# Design review: a minibinder against a DUF2267 domain-containing protein

Target, a DUF2267 domain-containing protein: MISDRHAPSQQSYGAAYEQMLEKVRYEGAYPTRERAEEAIRLVLAGLGRQVTGDERVDLARCLPVEAARVLTAQIPDTQPLTGWAFVKDLATRTGASLATTRWDTGSVFSAVAAYAGSDLITRILRQLPSGYALLFGRAELTTAA

Starting binder: SSEKMYKILAADLIVWGVSPKDQEKALKKLKKILKKAERLGPGGNEVFRIEFKAVMDEAAALV

Here is the predicted structure of the unmutated complex.
Amino acid sequence: MISDRHAPSQQSYGAAYEQMLEKVRYEGAYPTRERAEEAIRLVLAGLGRQVTGDERVDLARCLPVEAARVLTAQIPDTQPLTGWAFVKDLATRTGASLATTRWDTGSVFSAVAAYAGSDLITRILRQLPSGYALLFGRAELTTAA
Amino acid sequence: SSEKMYKILAADLIVWGVSPKDQEKALKKLKKILKKAERLGPGGNEVFRIEFKAVMDEAAALV
């Protein structure tokens, strides 16, 4: 028998990440912090498969370290996804509905934008294919969006 | 704000490929849900999340 020395991790998170969890739980209307954290981890992993270069580094520096680790543990995809394809990809990975996944993405991206600030989000949007502006809560459609 | 949210939801339906007729139906439901959530005050956001999901899943099924 292989002994599992890792009991379920006690959540001894830093204060910044605790604050991010509460922000996402409130803004996403999640019933528990655990549900909010599942959304955070799913969406940040997805974002880590898309964002590269200086924007990736700058984003990781803005986030609480626990969130930054999720983002940076990913290997960016060779084929970039549109914002809609991003949502579909996450839904496929979890078996959740498109609406559930869209909600999770919007809730986490809202928090990401608060940490990153408008200028960095604009740089990220320029790097990515169309459709991410809407996910970040920028409702105005453009040809590039 | 309700106006910003409405614009975002309208754009979502377009991106999802929902027909203009079905967009109109979904947006009417979403507008009612937004008003309901505002009237409920605390807890209204959870009601909106649940009912938003139902409307958008129904619209997605028509695509």

All structures, and the effects of each edit, were computed rather than measured.

## Step 1. D12E

The D12E variant was compared with the parent sequence, at this point the starting binder, and its predicted binding was worse. Binder D12, in helix 1, had formed a salt bridge with target R102. Glutamate kept the charge and added one methylene group, yet the variant could not be placed reliably on the target. This suggested that the pairing depended on reach as well as charge.

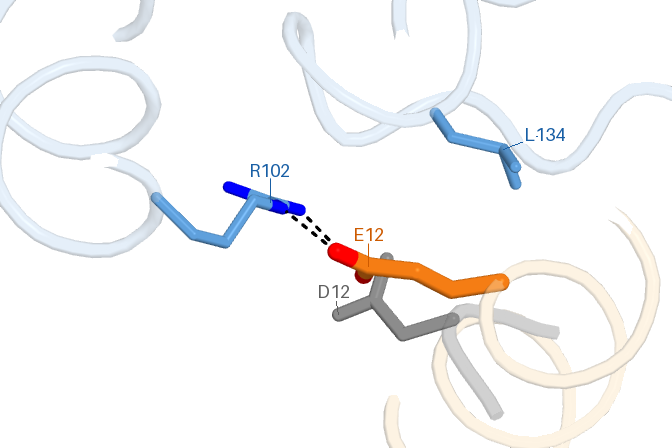
D12E beside target R102 and L134, with the old side chain in gray, the new one in orange and target residues in blue. These views use one predicted model apiece and draw its polar contacts as dashes; only those that persist from model to model count as bonds in the text.

## Step 2. F52V

With F52V, binding to the target was expected to be poorer. Binder F52, in helix 3, had rested against target W103, and with valine the binding arrangement became uncertain. Valine is also hydrophobic but much shorter, so among the neighbors it had in this sequence it may have covered too little of the tryptophan.

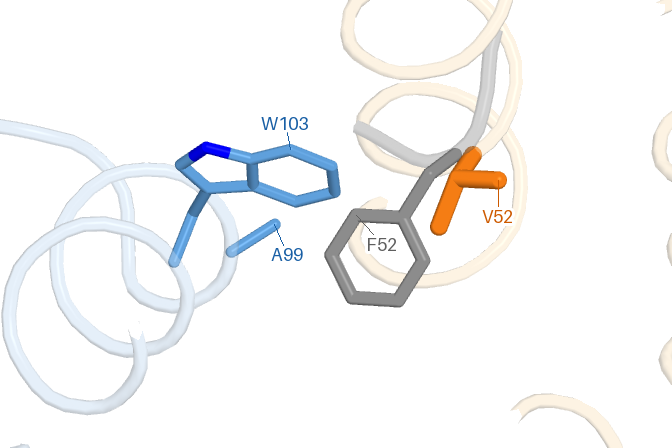
F52V with target A99 and W103.

## Step 3. M56V

Modelled with the target, the M56V variant appeared to be a weaker binder. Binder M56, in helix 3, had only grazed target A99, so its contacts did little to explain why the variant lacked a dependable pose. Valine branches close to the backbone and may have fitted the site less easily than flexible methionine.

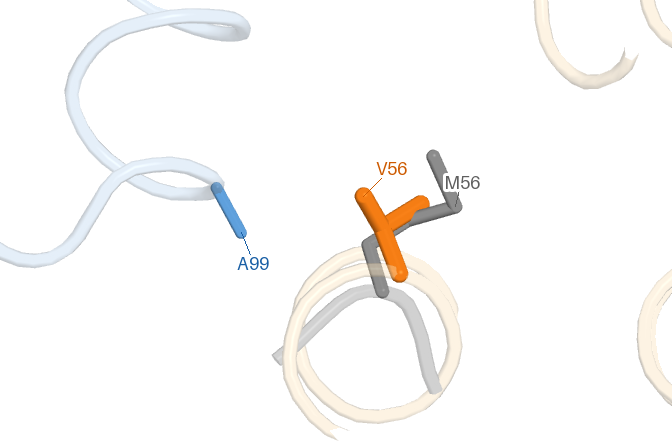
M56V near target A99, with the variant laid onto the earlier design's pose.

## Step 4. D57I

Following D57I, predicted binding was reduced. Binder D57, in helix 3, had made a hydrogen bond to S97 in a target loop. An isoleucine side chain cannot make that bond, which was a plausible cause, although the variant complex was too uncertain for its contacts to be read.

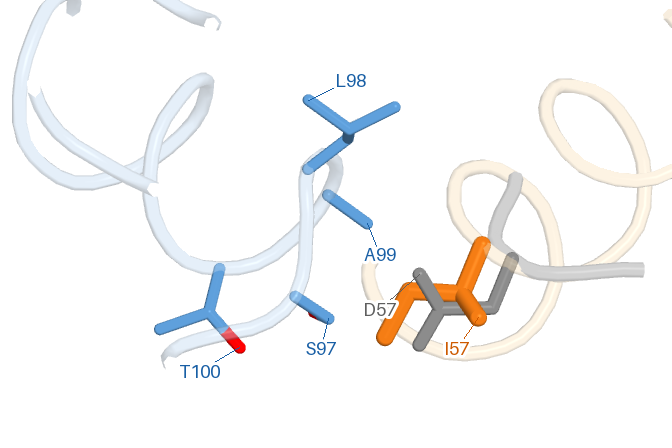
D57I superimposed on the earlier pose, with target S97, L98, A99 and T100.

## Step 5. K7F/I8R

The K7F/I8R variant was assessed against the parent sequence, and its computed binding was worse. In binder helix 1, K7 had only brushed target A139, whereas I8 had packed against target L134, G137 and A139. No clear binding mode emerged for the variant. Putting a charged arginine on that uncharged patch may have been costly, but its effect could not be separated from that of the new phenylalanine.

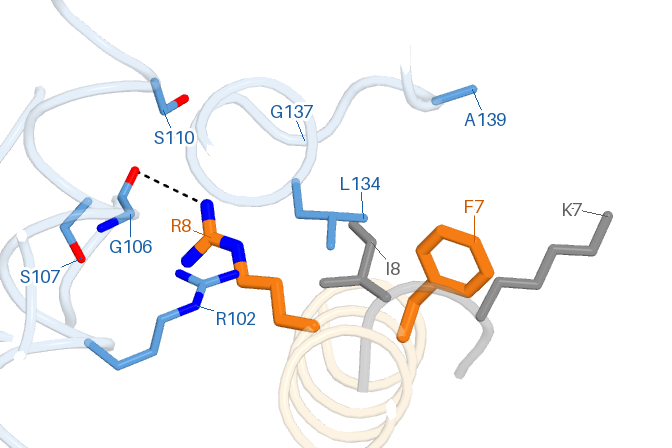
K7F/I8R with nearby target residues, including R102, L134, G137 and A139.

## Step 6. W16Q

With W16Q in place, binding was predicted to be poorer. Binder W16, in helix 1, had spanned target W84, L98, A99 and R102. Its broad ring suited a surface built from aromatic and aliphatic groups and an arginine side chain. The smaller, polar glutamine probably could not cover the same area, and the variant found no well-defined position.

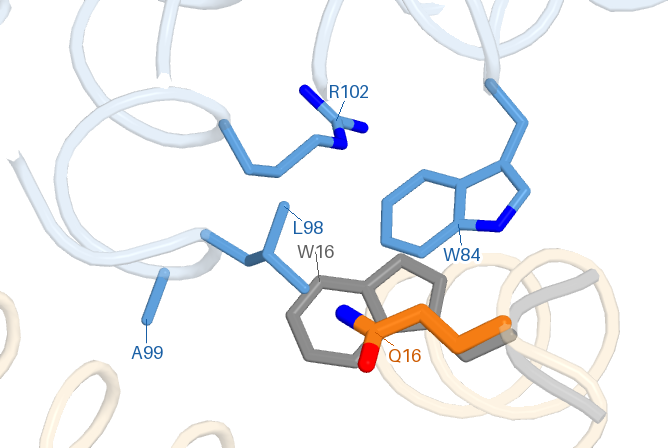
W16Q laid onto the earlier pose, among target W84, L98, A99 and R102.

## Step 7. W16V

In the modelled complex, the W16V variant seemed to bind more weakly, and its placement was again unreliable. Valine kept binder position 16 hydrophobic but offered far less surface to the patch around target W84 and R102. Taken with the glutamine result, this suggested that the size and flat shape of tryptophan mattered.

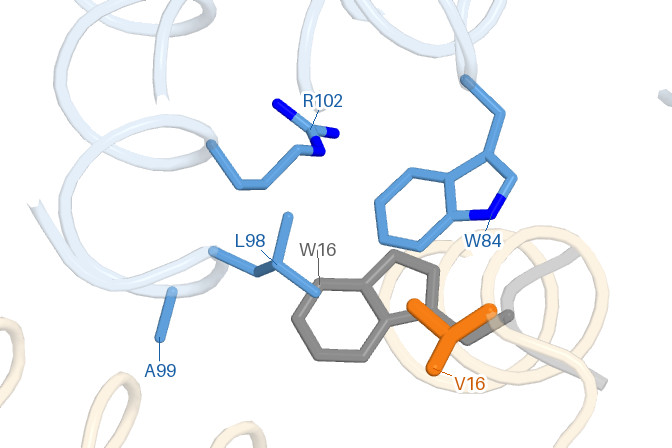
W16V superimposed on the earlier pose, with target W84, L98, A99 and R102.

## Step 8. E46V/M56L

After E46V/M56L, computed binding was reduced. Both binder residues lay in helix 3 and had made only marginal contact, E46 with target A29 and M56 with target A99. The pair of edits removed a charge and introduced two branched side chains, leaving no trustworthy pose. Such light contacts did not explain the loss, and neither edit was tested alone.

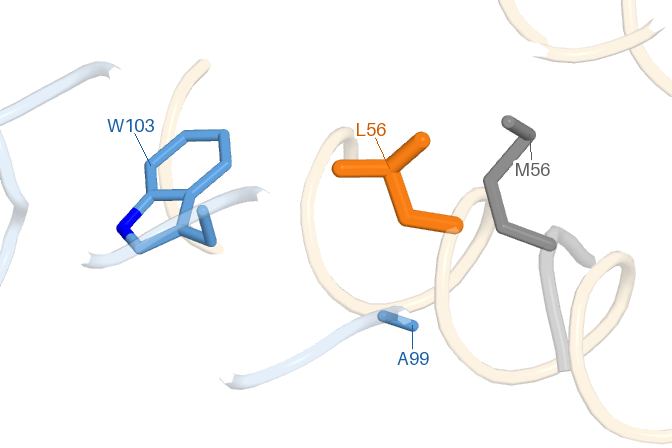
The M56L edit with target A99 and W103.

## Step 9. M56I

The M56I variant was weighed against the parent sequence, and its predicted binding was judged worse. Isoleucine roughly matched the size and hydrophobicity of binder M56, which had skimmed target A99, but the resulting complex was poorly defined. As with valine, hydrophobic character alone seemed insufficient to replace methionine.

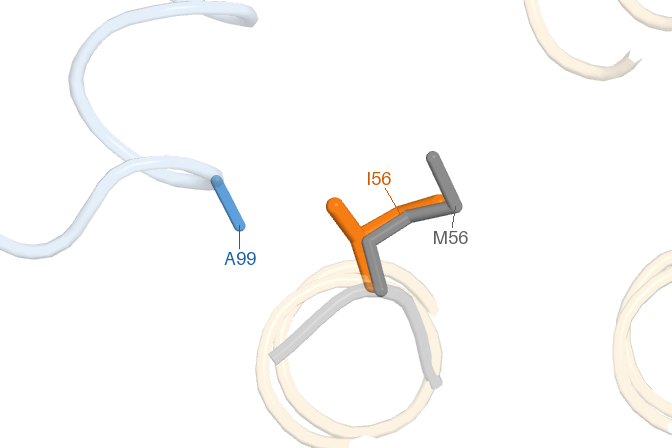
M56I beside target A99.

## Step 10. N45A/V47Q

With N45A/V47Q, binding was expected to be far better, and both edits entered the parent sequence. Binder N45, in helix 3, had hydrogen-bonded to the backbone of target E27 and packed against target A29, whereas alanine only brushed A29. Binder position 47 had no consistent target contact before or after, and binder R49 lost its packing against target A29.

The contacts therefore did not explain the gain. Alanine favors helices more than asparagine does, and glutamine more than valine, so a steadier helix 3 was one possible reason. Neither edit could be credited individually.

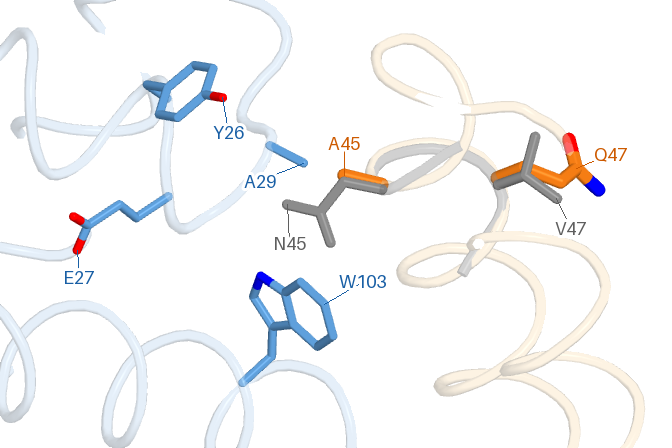
N45A/V47Q with target Y26, E27, A29 and W103.

## Step 11. M56Q

Modelled against the target, the M56Q variant looked a far weaker binder than the new parent sequence. Glutamine has a reach similar to methionine but ends in a polar amide, and with it the binder had no settled position. Binder M56 still made only glancing contact with target A99. Its sensitivity to three different single replacements hinted that a flexible, nonpolar chain was needed there, perhaps for the binder's own packing.

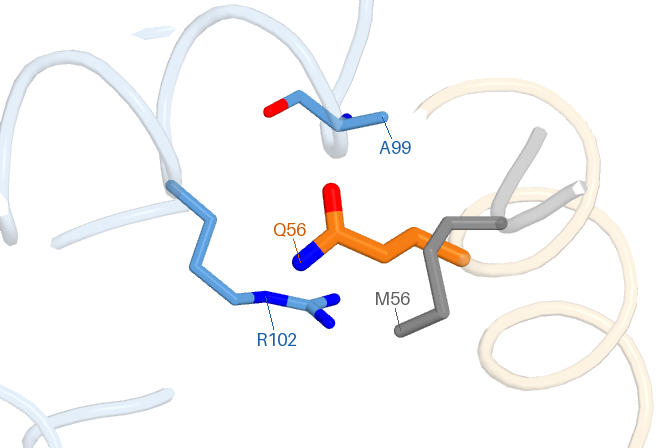
M56Q near target A99 and R102.

## Step 12. R49E/D57H

Following R49E/D57H, predicted binding was greatly reduced. Binder R49 had hydrogen-bonded to the backbone of target A29 and lain against target W103. In this parent sequence, binder D57 had bonded to both target S97 and the backbone of target A99.

Glutamate cannot donate hydrogen bonds as arginine does, and histidine lacks aspartate's compact carboxylate, so helix 3 may have lost two polar attachments at once. The variant gave no reliable complex, and the share due to each edit remained unknown.

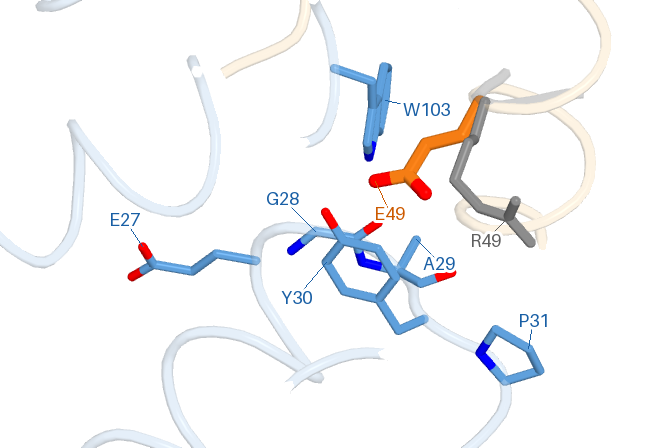
The R49E edit laid onto the earlier pose, with target residues E27 through P31 and W103.

## Step 13. I8R/K53Y

The I8R/K53Y variant was compared with the parent sequence, and its computed binding was far worse. Binder I8 had covered target L134, G137 and A139, while binder K53, in helix 3, had leaned on target A99. The new contacts could not be established. Both variants containing I8R had now fared poorly, which cast suspicion on the arginine, although the bulky tyrosine could also have contributed.

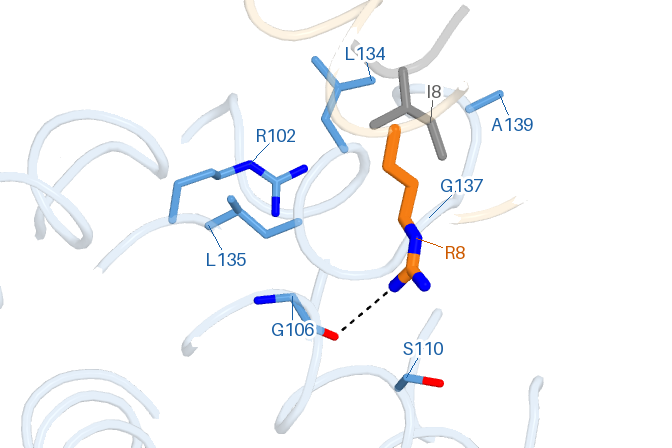
The I8R edit among target residues including R102, L134, G137 and A139.

## Step 14. K53I

With K53I, binding was predicted to be far better, and the edit was carried forward. Binder K53 had packed against target A99 alone, whereas isoleucine engaged both A99 and T100. Elsewhere, binder R49 regained its packing on target A29 and binder D57 added packing on target A99, while binder F52 lost its own contact with A99.

The methyl groups of alanine and threonine offered a small nonpolar surface. Isoleucine probably matched it better than lysine, without bringing a charge or a long, mobile chain into the interface.

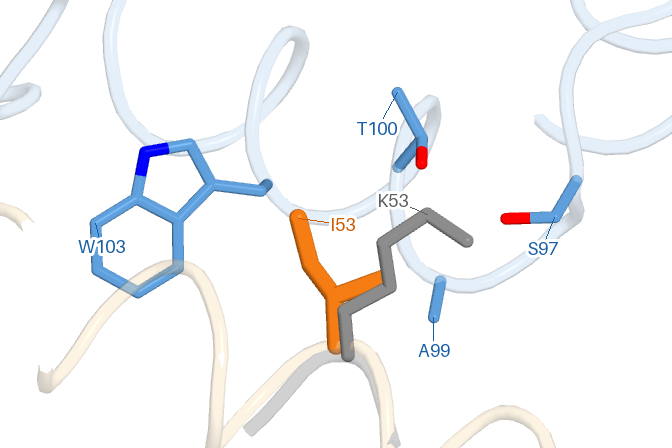
K53I with target S97, A99, T100 and W103.

## Step 15. K4S

In complex with the target, the K4S variant was modelled as a weaker binder. Binder K4, in helix 1, had made a hydrogen bond to the backbone of target G137, and serine kept no steady contact with the target. Although serine can also donate a hydrogen bond, it was probably too short to reach that loop.

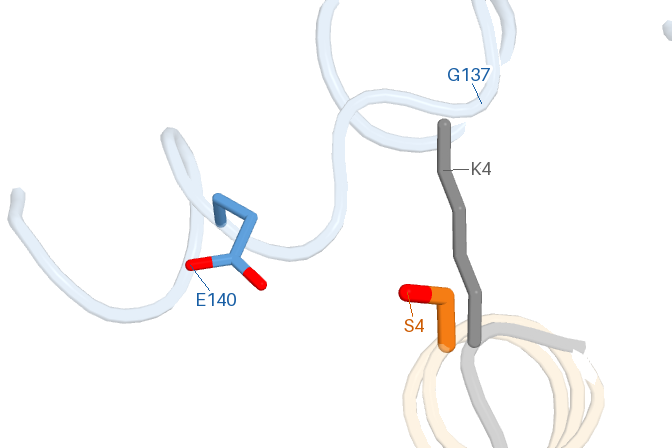
K4S near target G137 and E140.

## Step 16. A11L

Following A11L, predicted binding was essentially unaltered, and the edit was not retained. Binder A11, in helix 1, had touched target L134. Leucine kept that contact and extended to target A139 and L141. The site evidently had room for a larger hydrophobic side chain, but the added packing against the loop brought no clear benefit.

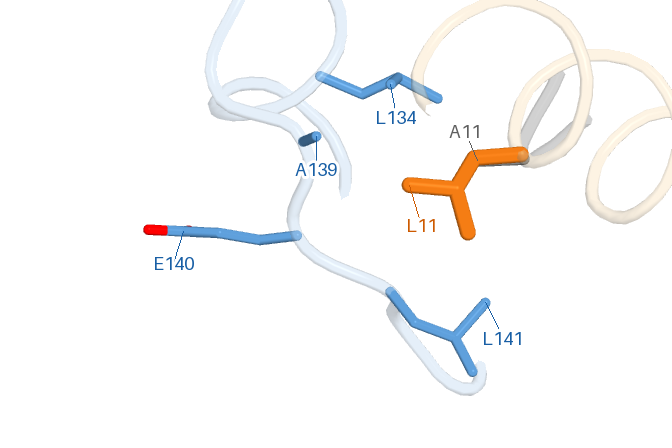
A11L with target L134, A139, E140 and L141.

## Step 17. F52V

F52V was assessed again, now against a parent sequence carrying N45A/V47Q/K53I, and its predicted binding was far better. The edit was kept. Valine packed against target W103, as phenylalanine had. Binder I53 now also reached W103, and binder E46 gained packing on target P31. In helix 1, binder I8 lost its contact with target A139, and binder W16 its contact with target L98.

The same edit had been unfavorable in step 2, so its effect depended on the surrounding sequence. The smaller side chain may have let helix 3 settle differently, with I53 sharing the coverage of target W103. That made I53 a plausible partner in the gain, although a role for N45A/V47Q could not be excluded.

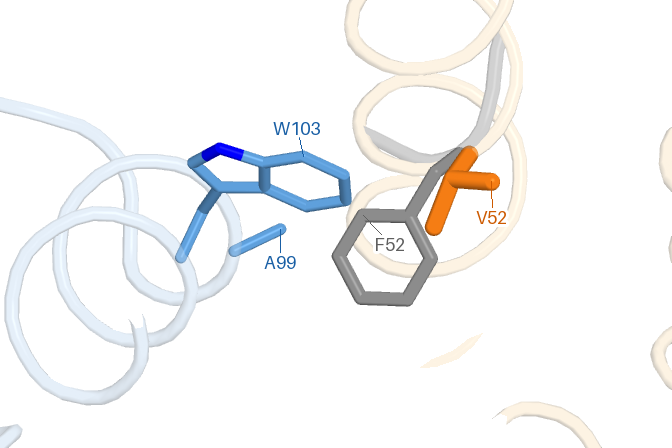
F52V beside target A99 and W103.

## Step 18. I8V/V15D

With I8V/V15D, binding was expected to be comparable, and the parent sequence stayed as it was. Shortening binder I8 preserved the contact with target G137 but gave up target L134. Binder V15 had packed against target W84, whereas aspartate only grazed W84 and L134. Helix 1 apparently tolerated lighter packing at these positions, though opposing effects of the two edits could have cancelled.

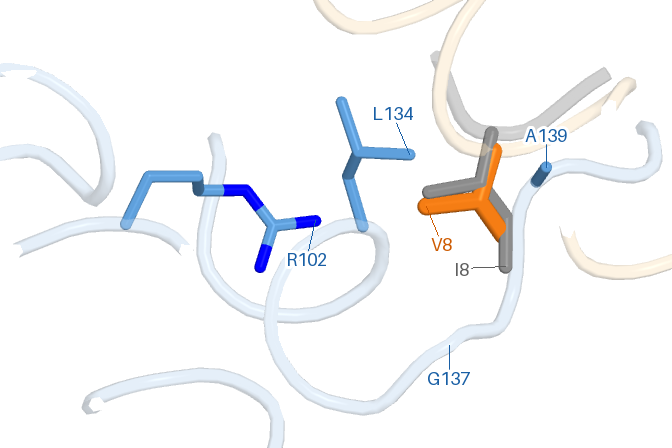
The I8V edit with target R102, L134, G137 and A139.

## Step 19. D57P

Modelled with the target, the D57P variant appeared to be a far weaker binder. Proline retained the packing of binder D57 against target A99 but lost the hydrogen bonds to target S97 and the A99 backbone. It may also have distorted helix 3. Since isoleucine had been unfavorable here too, the loss of hydrogen bonding was the simplest shared explanation.

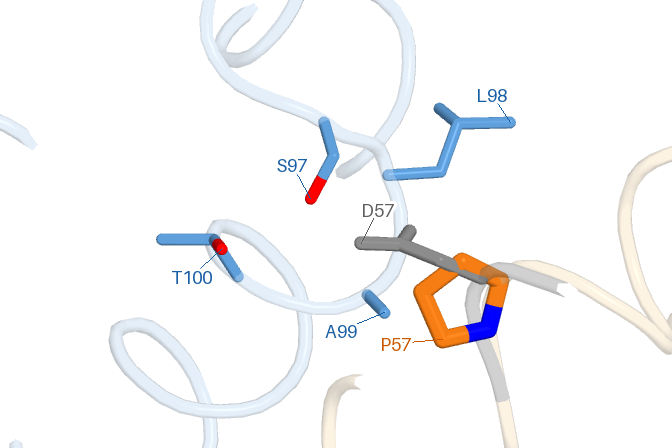
D57P with target S97, L98, A99 and T100.

## The final design and what the predictions favored

The best design was the step 17 variant, which carried N45A/V47Q/F52V/K53I. It was predicted to bind far better than the starting binder, and its interface was modelled with confidence.

Final sequence: SSEKMYKILAADLIVWGVSPKDQEKALKKLKKILKKAERLGPGGAEQFRIEVIAVMDEAAALV

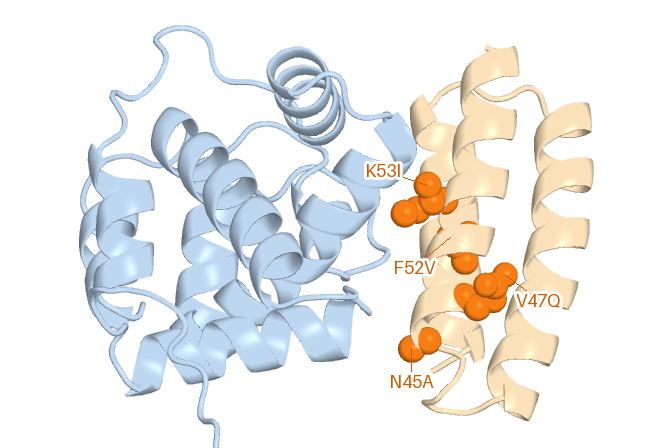
The whole final complex, with the target in pale blue, the binder in pale orange and side chains that differ from the start as orange spheres.

On binder helix 1, the predictions favored a large aromatic residue at position 16, against target W84, A99 and R102, and a short acidic residue at position 12 to pair with R102. Lysine was preferred to serine at position 4, where it could reach the backbone of target G137. Binder I8, A11 and V15 supplied nonpolar contacts around target L134 and W84 and allowed some variation, since A11L and I8V/V15D were each about neutral.

On binder helix 3, they favored compact hydrophobic side chains at positions 52 and 53, together covering target A99, T100 and W103, with V52 helping only in the sequence that already held A45, Q47 and I53. Hydrogen bonds flanked this patch, from binder R49 to the backbone of target A29 and from binder D57 to target S97 and the A99 backbone. The binder's A45/Q47 pair and M56 were also preferred, despite making little direct contact.

The predictions argued against shrinking binder W16, lengthening D12, replacing M56 with a branched or polar residue, or removing the hydrogen-bonding side chain of D57. I8R and R49E were also suspect, although each was tested only alongside another edit.